Redesigning a minibinder for an N4 Gp49/Sf6 Gp66 family protein

A phenylalanine stands on a loop at one end of this binding site, with a proline beside it. From there the surface runs across several strands to a helix. It belongs to our target, an N4 Gp49/Sf6 Gp66 family protein from Hyphomicrobiales.

Target sequence: MVDGTDLARAHASADETKLETELQAKGLTAPRLTPDLIDACIVSEAYHVFPGTTLTVCALTLRNGFIVTGTSAAASPENFDRSIGEQIARKNAREQIWAFEGYLLRERLSAAQAEARGQDDAVRVA

Starting binder: MSSFKEEGYRIIRELEKAHEKDQRQFDEIAENRPDMSPERREALEAARRANDEQFRKTMREARRAVEEQ

This is the structural model for those sequences.
């Protein structure tokens, strides 16, 4: 039996993996964000539980220097669990990475392709 | 001011600093890539809007939580 926190992570990962499989089946394999690339972007995690409340904020620092945030809050204090709140806040912060790291990844790949073409030109042409 | 409120405002200031850093990075990308296509420029601005919207939502929740203590 998967607990609620593990299920939430498993569900998000399963959704991302299913999309990746479908893209590969359709031959849409140009470089793009994958779940593994998203996770590799994260270099540190910070959590803030606001005292006297059920509000948790997760701030993820990314390799490129961007910081993304996500929140969680329990509907009632009786249902508050710090570990679950942190996991939900982290999941929500991680989802922000898709919005703008997709753009940044495409920019880095364009630069890499231009560099590779310049290198080929140097070898072939004097 | 209670110690809970003091800590809550400290957390808010840290998050504001993180947001300011993000906004500066968006500005730097736009300034350093003036040749970017209109489509890529719109994607960058959409990412900026999403980042700003999420930050504003977080701050509304945080300020409410701190002020209601």
């Amino acid at each position: 039996m998967v607990d609620g926190t593990d299920l939430a992570r498993a569900h998000a990962s399963a959704d991302e993996t299913k999309l990746e499989t479908e893209l590969q089946a359709k031959g849409l394999t140009a470089p793009r964000l994958t779940p593994d690339l998203i996770d590799a972007c994260i270099v540190s995690e910070a959590y803030h539980v606001f005292p006297g409340t059920t509000l948790t904020v997760c701030a993820l620092t990314l390799r490129n220097g961007f910081i993304v945030t996500g929140t969680s809050a329990a509907a009632s204090p009786e249902n508050f669990d710090r570990s679950i709140g942190e996991q939900i806040a982290r999941k929500n912060a991680r989802e922000q990475i898709w919005a703008f790291e997709g753009y940044l990844l495409r920019e880095r790949l364009s630069a890499a392709q231009a560099e590779a073409r310049g290198q080929d030109d140097a070898v072939r042409v004097a | 001011m209670s110690s809970f409120k003091e800590e809550g405002y400290r957390i808010i200031r840290e998050l504001e600093k993180a947001h300011e850093k993000d906004q500066r990075q968006f500005d730097e990308i736009a300034e350093n890539r003036p040749d970017m296509s209109p489509e890529r420029r719109e994607a960058l601005e959409a990412a900026r809007r999403a980042n700003d919207e999420q930050f504003r939502k977080t701050m509304r929740e945080a300020r409410r939580a701190v002020e209601e203590q």

The binder has 69 residues and lays two helices across the site. Each variant changes the current lead, meaning the best design so far, and is compared with it. Swaps are always in the binder and come in pairs, so one alone can rarely be credited or blamed. All structures and binding effects here are computed, and only experiments could confirm them.

1. Ala18Ile/Asp22Asn leaves predicted affinity about the same. On the binder's first helix, isoleucine rests against the target's Ile67 just as alanine does. Asn22 gives up aspartate's packing against that residue, but keeps the hydrogen bond to its backbone and still touches the target's Phe66. The negative charge seems dispensable here. The starting design remains the lead.

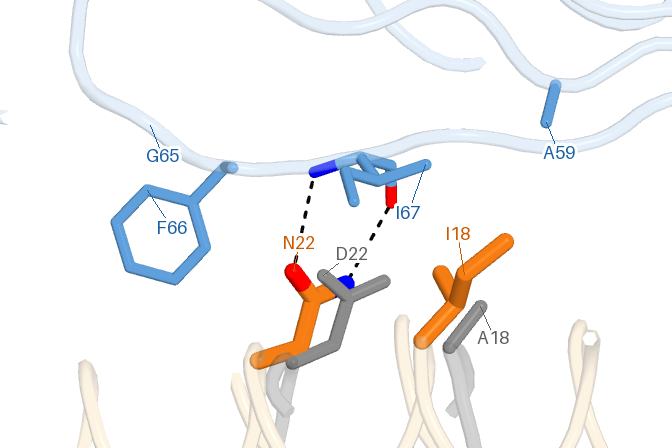
Ala18Ile/Asp22Asn beside the target's Gly65, Phe66 and Ile67, with old side chains in gray, new ones in orange and target residues in blue. Here and below, any dashes link polar atoms that lie close in one sampled model; the text follows the consensus of the predictions, so the two can differ.

2. Phe4Asn/Leu44Val is predicted to strengthen binding. Near the binder's N-terminus, Phe4 lies against the target's Pro51 and Gly52, whereas the smaller, polar asparagine touches only the proline. Position 44, on the second helix, has no lasting target contact as leucine or valine. The contacts offer no clear reason for the gain. This variant becomes the lead, and both swaps carry forward.

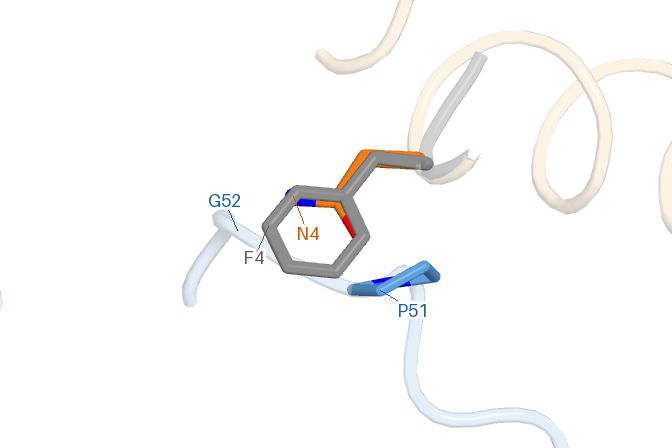
Phe4Asn next to the target's Pro51 and Gly52.

3. Glu14Met/Asn51His underperforms in silico. Methionine settles against the target's His48, which the glutamate only grazes, and histidine preserves asparagine's contact with the target's Phe100. Elsewhere, the binder's Asp22 stops packing against the target's Ile67, and the binder's Gln25 moves its hydrogen bond from the target's Gly65 backbone to that of Asn64. The added contact may not make up for this shift. The lead stays.

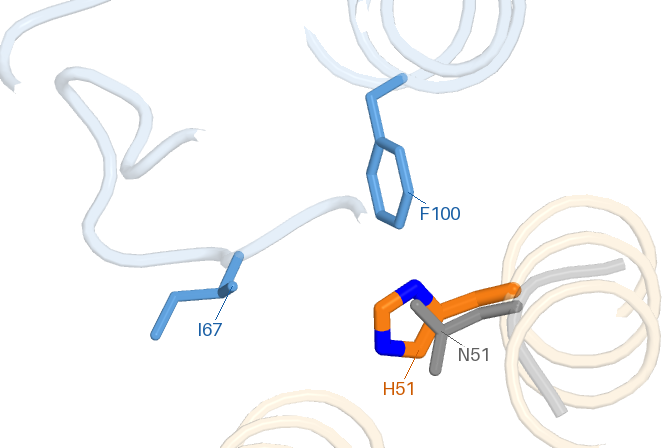
Asn51His with the target's Ile67 and Phe100.

4. With Leu15Phe/Arg33Ser, predicted affinity decreases sharply. Phenylalanine keeps leucine's contact with the target's Val57 and also reaches His48, but serine, in the binder's connecting loop, loses arginine's salt bridge to the target's Glu107. The binder's Ala18 also leaves the target's Ile67, and the hydrogen bond to the target's Gly65 disappears. The missing charge pair, a ring too bulky for its place, or both could be responsible. Neither swap is kept.

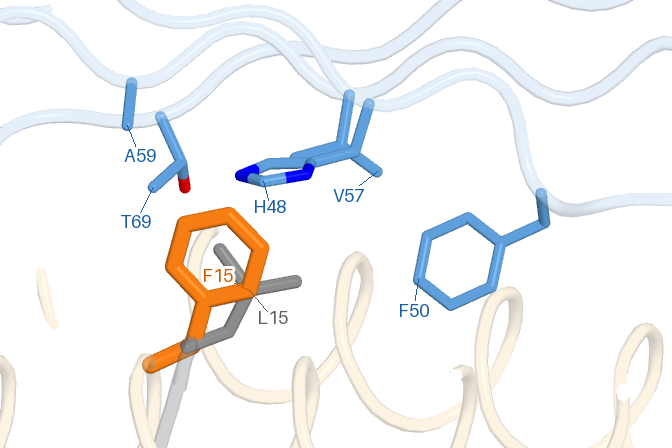
Leu15Phe among the target's His48, Phe50 and Val57.

5. Ala65Leu/Val66Glu is expected to hurt a great deal. At the end of the binder's second helix, alanine touches the target's Thr53 and Leu55, while the larger leucine meets only Thr53. Valine sits against the target's Phe50, which glutamate hardly reaches, and a charge is probably a poor partner for that nonpolar ring. The same helix also loses its hold on the target's Val57 and Gln96 and its hydrogen bond to Thr71. The pair is dropped.

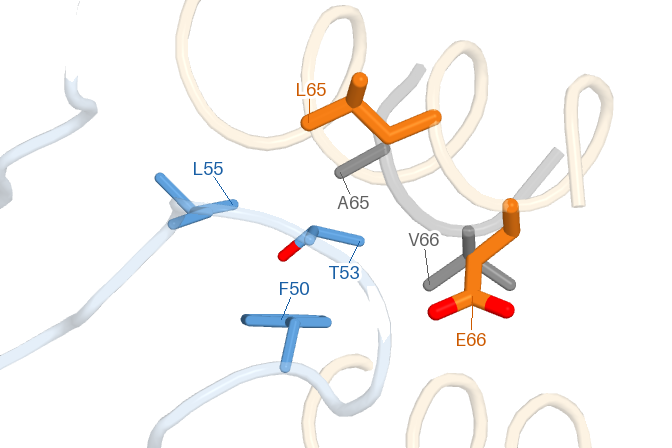
Ala65Leu/Val66Glu facing the target's Phe50, Thr53 and Leu55.

6. Leu15Trp/Asn51Met is predicted to destabilize the complex severely. Tryptophan spreads from the target's Val57 onto His48 and Phe50, and methionine meets the target's Phe66 where asparagine meets Phe100. Some contacts form elsewhere, but the binder's Glu7, Ile11 and Asp22 stop packing against the target's Pro51, Phe50 and Ile67, respectively. Together with variant 4, this suggests that a large ring at position 15 displaces the first helix. The lead holds.

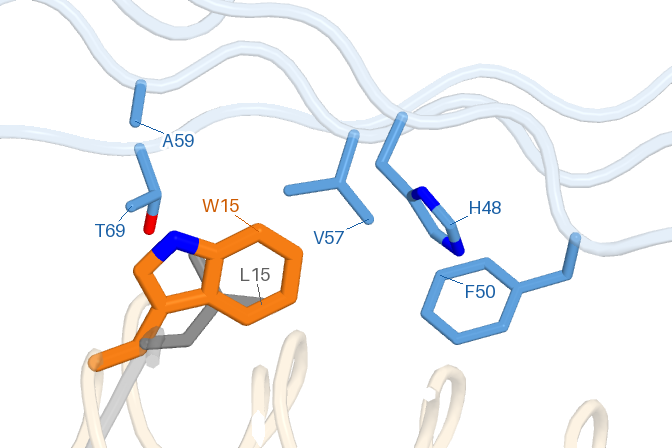
Leu15Trp with the target's His48, Phe50 and Val57.

7. Asn4Trp/Lys21Phe is predicted to weaken binding. Tryptophan touches the target's Pro51, as asparagine does, and finds no new partner for its extra surface. Midway along the first helix, Lys21 hydrogen-bonds to the backbone of the target's Gly65, while phenylalanine merely brushes Gly65 and Ile67. Both rings appear to add bulk with little packing in return, and both are discarded.

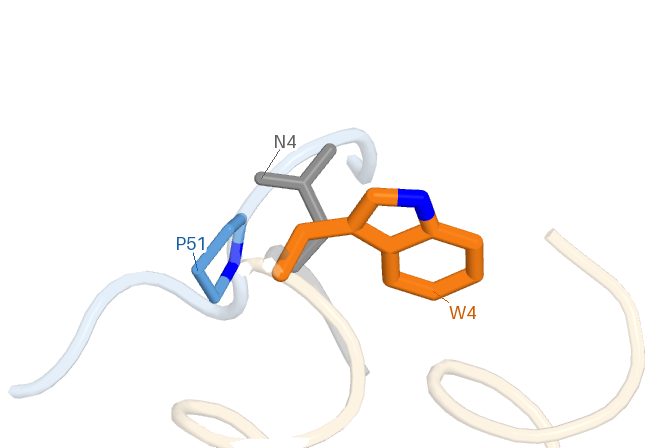
Asn4Trp near the target's Pro51, with the old binder overlaid on the new pose.

8. Predicted affinity decreases with Asn4Ser/Glu14Asn. Serine replaces packing against the target's Pro51 with a hydrogen bond to its backbone. Asn14 loses glutamate's faint touch on the target's His48, and the binder's Gln69 slips off the target's Thr53. A hydrogen bond at the rim may be worth little, since water can supply one too, though these small changes do not settle the cause. The lead is unchanged.

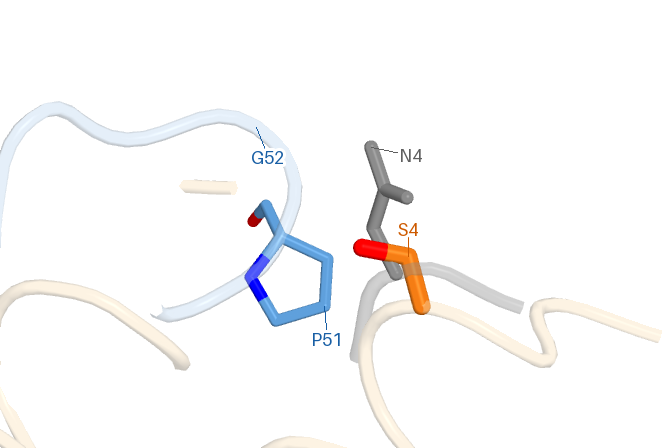
Asn4Ser beside the target's Pro51 and Gly52.

9. Val44Ala/Ala50Tyr is expected to hurt. Position 44 still has no steady partner, and tyrosine loses even alanine's light touch on the target's Gln96. Across the binder, Leu15 moves from the target's Val57 to His48, Ala18 leaves the target's Ile67, and the hydrogen bond to the Ile67 backbone passes from the binder's Asp22 to its Asn51. Any cost looks indirect, perhaps arising from how the helices sit. Neither swap carries forward.

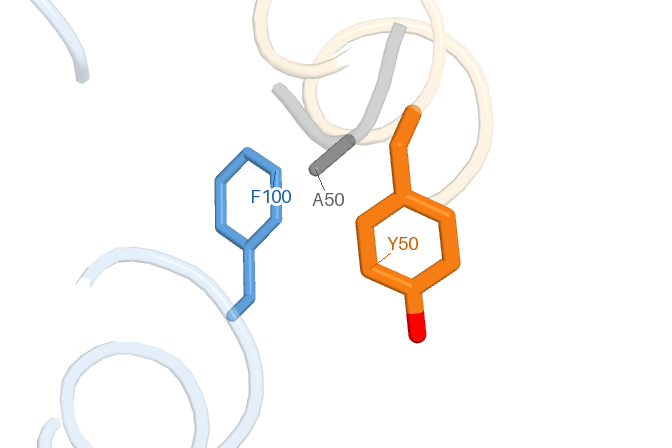
Ala50Tyr near the target's Phe100, with the old binder superimposed on the new pose.

10. Ala18Glu/Asp22Asn underperforms the current lead in silico. Glutamate still touches the target's Ile67, and Asn22 keeps aspartate's contacts while adding a hydrogen bond to the target's Phe66 backbone. However, the binder's Gln25 and Glu61 lose their hydrogen bonds to the target's Gly65 and Thr71. Since Asn22 is tolerated in variant 1, the likelier problem is the charge placed against a hydrophobic isoleucine. The pair is set aside.

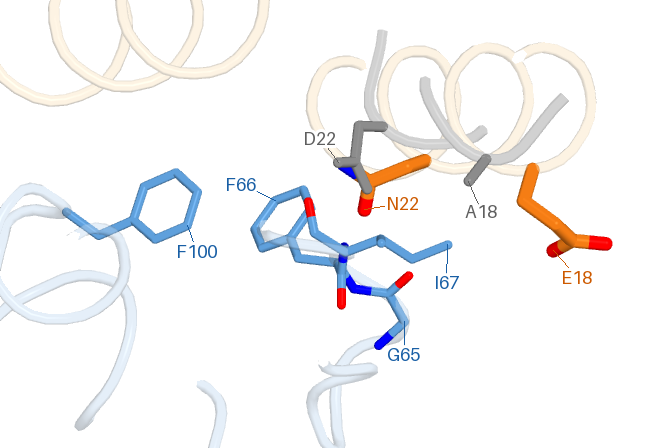
Ala18Glu/Asp22Asn along the target's Gly65, Phe66 and Ile67.

11. Gly8Pro/Arg40Lys is predicted to weaken binding greatly. Proline presses on the target's Phe50 and Pro51, where glycine only skims Phe50, but the binder's Asn4 and Glu7 both let go of Pro51. Proline lacks the backbone NH that a helix needs and may distort this one. On the second helix, lysine keeps arginine's charge yet loses its contact with the target's Glu107. Both ends of the interface are disturbed, and the lead stays.

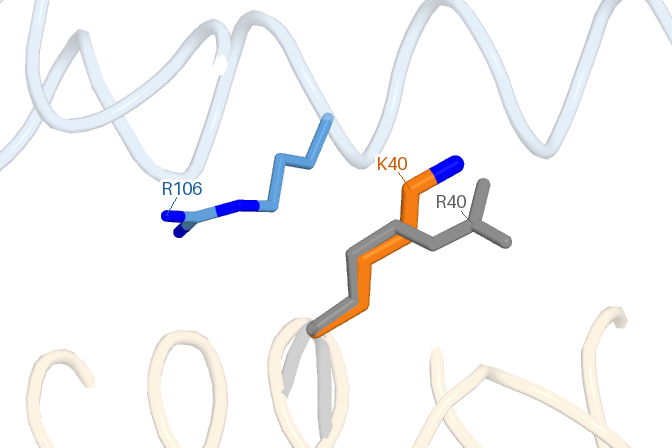
Arg40Lys near the target's Arg106, with the old binder laid over the new pose.

12. Ile29Trp/Met36Trp performs about as well as the lead in silico. Ile29 rests on the target's Phe66, whereas Trp29 lies against Glu107. In the binder's loop, Met36 has no steady partner and Trp36 just grazes that same glutamate. Contacts with the target's Val57 and Ile67 rearrange much as in variant 9, so that shift alone need not be costly. This edge seems to have room for bulk without rewarding it, and the swaps are not adopted.

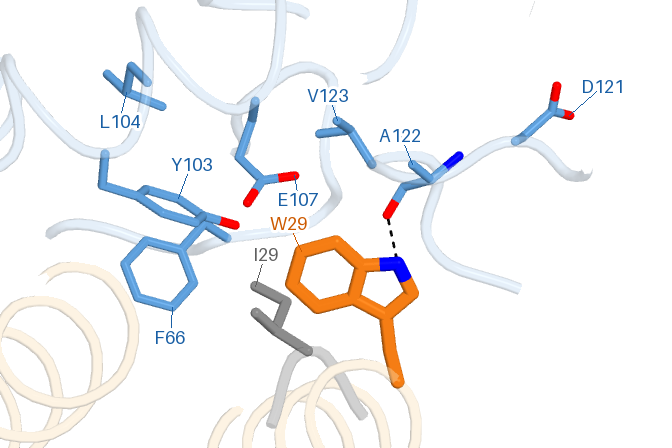
Ile29Trp with the target's Phe66, Tyr103, Leu104 and Glu107.

13. Phe26Val/Ala62Arg underperforms by a wide margin in silico. The variant cannot be placed reliably on the target, so its contacts are unknown. In the lead, Phe26 spans the target's Phe66 and Phe100, and Ala62 tucks against the target's Phe50. Valine would plausibly leave a gap in one aromatic patch, while arginine would push a long, charged side chain into the other. The lead stands.

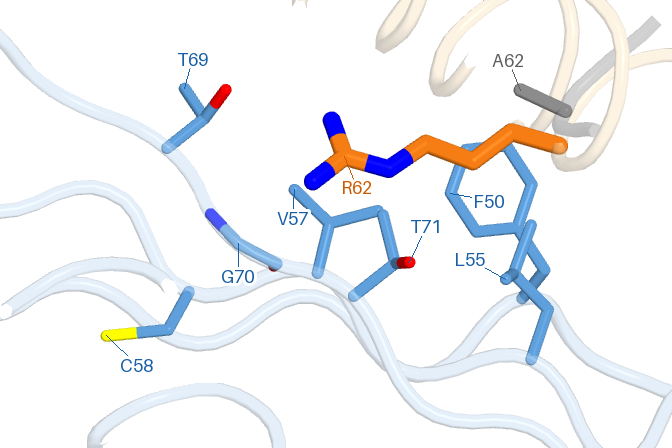
Ala62Arg among the target's Phe50, Leu55, Val57 and Thr71, with the variant overlaid on the earlier design's pose.

14. Glu14Asp/Gln54Arg is predicted to destabilize the complex. The shorter aspartate no longer brushes the target's His48. Arginine touches the target's Gln96, as glutamine does, but the binder's Arg40, Asn51 and Thr58 lose their packing against the target's Glu107, Phe100 and Val57, respectively. A longer side chain at position 54 may prop the second helix away from the surface. Neither swap is retained.

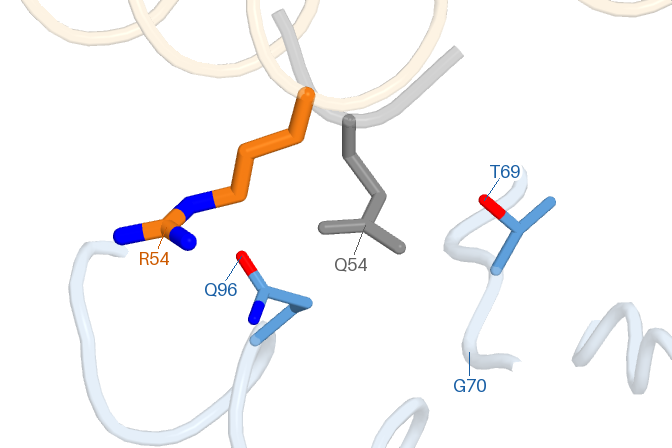
Gln54Arg next to the target's Thr69, Gly70 and Gln96.

15. Predicted affinity decreases steeply for Asp22Val/Ala62Met. Valine still touches the target's Phe66, but its side chain cannot hydrogen-bond to the Ile67 backbone, and it loses the packing there too. Methionine reaches beyond the target's Phe50 to Val57, while the binder's Ile11 and Ile12 both come off Phe50. As with arginine, position 62 may have too little room, although the lost hydrogen bond could matter as much. The variant is dropped.

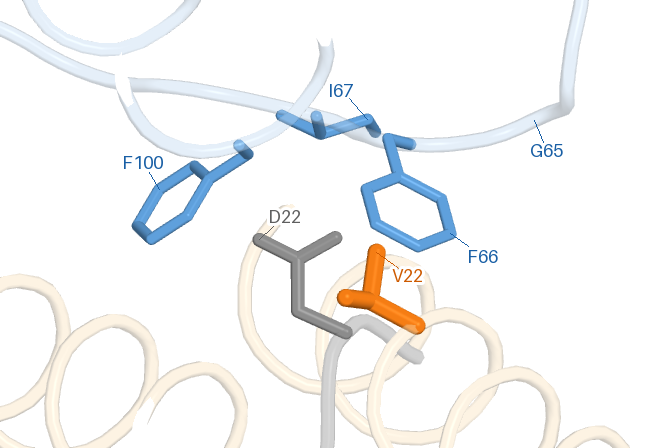
Asp22Val facing the target's Gly65, Phe66, Ile67 and Phe100.

16. Val44Ile/Glu61Gln makes little difference to predicted binding. Unlike valine, isoleucine just reaches the target's Tyr103 and Leu104, and the binder's Ala47 gains a contact with Tyr103. Glutamine reproduces glutamate's packing on the target's Leu55 and its hydrogen bond to Thr71. Position 61 therefore seems to need a polar group of the right reach more than a charge. The current lead is kept.

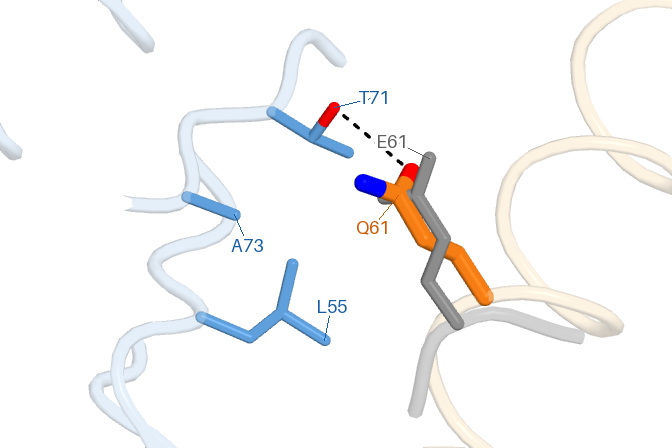
Glu61Gln with the target's Leu55, Thr71 and Ala73.

17. Lys21Leu/Gln54Asn outperforms the lead in silico. Leucine gives up lysine's hydrogen bond to the target's Gly65 and only brushes Ile67, so that bond is apparently not essential. Asparagine keeps glutamine's contact with the target's Gln96 and adds hydrogen bonds to the backbone and side chain of the target's Thr69. A shorter amide that fits against this strand is the likelier source of the gain, though it is never tested alone. Both swaps enter the new lead.

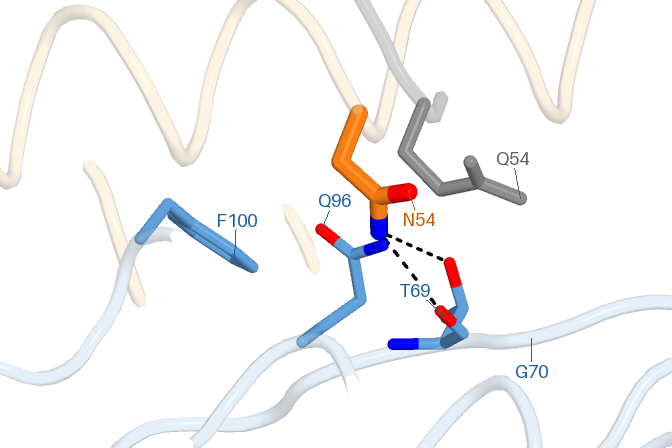
Gln54Asn beside the target's Thr69, Gly70, Gln96 and Phe100.

18. Asp22Asn/Gln25Arg has no clear effect on predicted affinity. Asparagine preserves aspartate's packing on the target's Phe66 and Ile67, along with the hydrogen bond to the Ile67 backbone. Arginine stays against the target's Phe66 but loses glutamine's packing and hydrogen bond at Gly65. This again suggests that the target's Gly65 is an optional partner. The lead does not change.

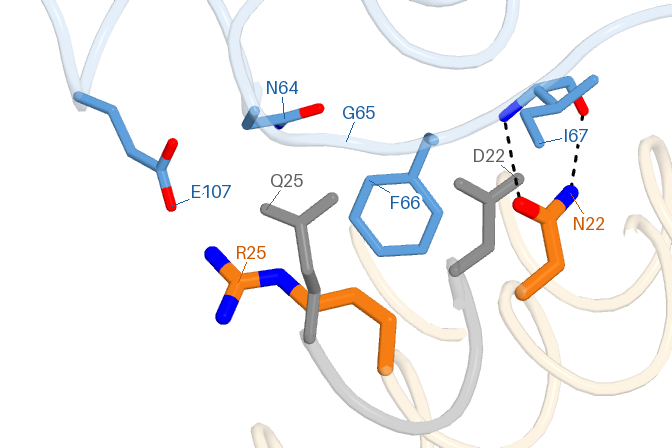
Asp22Asn/Gln25Arg along the target's Asn64, Gly65, Phe66 and Ile67.

The best design overall is variant 17, which carries Phe4Asn/Lys21Leu/Leu44Val/Gln54Asn. It outperforms the starting binder in silico, and its interface is predicted with confidence.

Final binder: MSSNKEEGYRIIRELEKAHELDQRQFDEIAENRPDMSPERREAVEAARRANDENFRKTMREARRAVEEQ

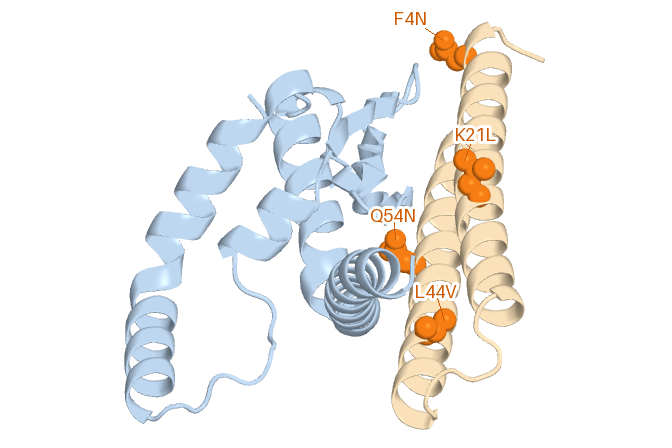
The whole final complex, with the target in pale blue, the binder in pale orange and the side chains that differ from the start as orange spheres.

So what does this target want? The predictions favor compact, nonpolar side chains around its Phe50 and Val57, supplied by the binder's Ile11, Ile12, Leu15, Ala62 and Val66, with the binder's Ala65 against the neighboring Thr53 and Leu55. The target's Phe66 is covered by the binder's Phe26 and Ile29, and its Ile67 appears to suit an uncharged partner at binder position 18.

Along the target's strands, the predictions favor polar groups of the right length: aspartate or asparagine at binder position 22 for the Ile67 backbone, asparagine at 54 for Thr69, and glutamate or glutamine at 61 for Thr71. At the edges, they favor keeping the binder's Asn4 beside the target's Pro51, and its Arg33 and Arg40, which form salt bridges to the target's Glu107.

With the caution that every swap has a companion, the predictions argue against large rings at binder position 15, long side chains at 62, arginine at 54, glutamate at 18 or 66, and proline within the first helix. A bigger side chain often gains a contact while its neighbors lose theirs, so the models favor residues that fit the available space and let both helices stay seated.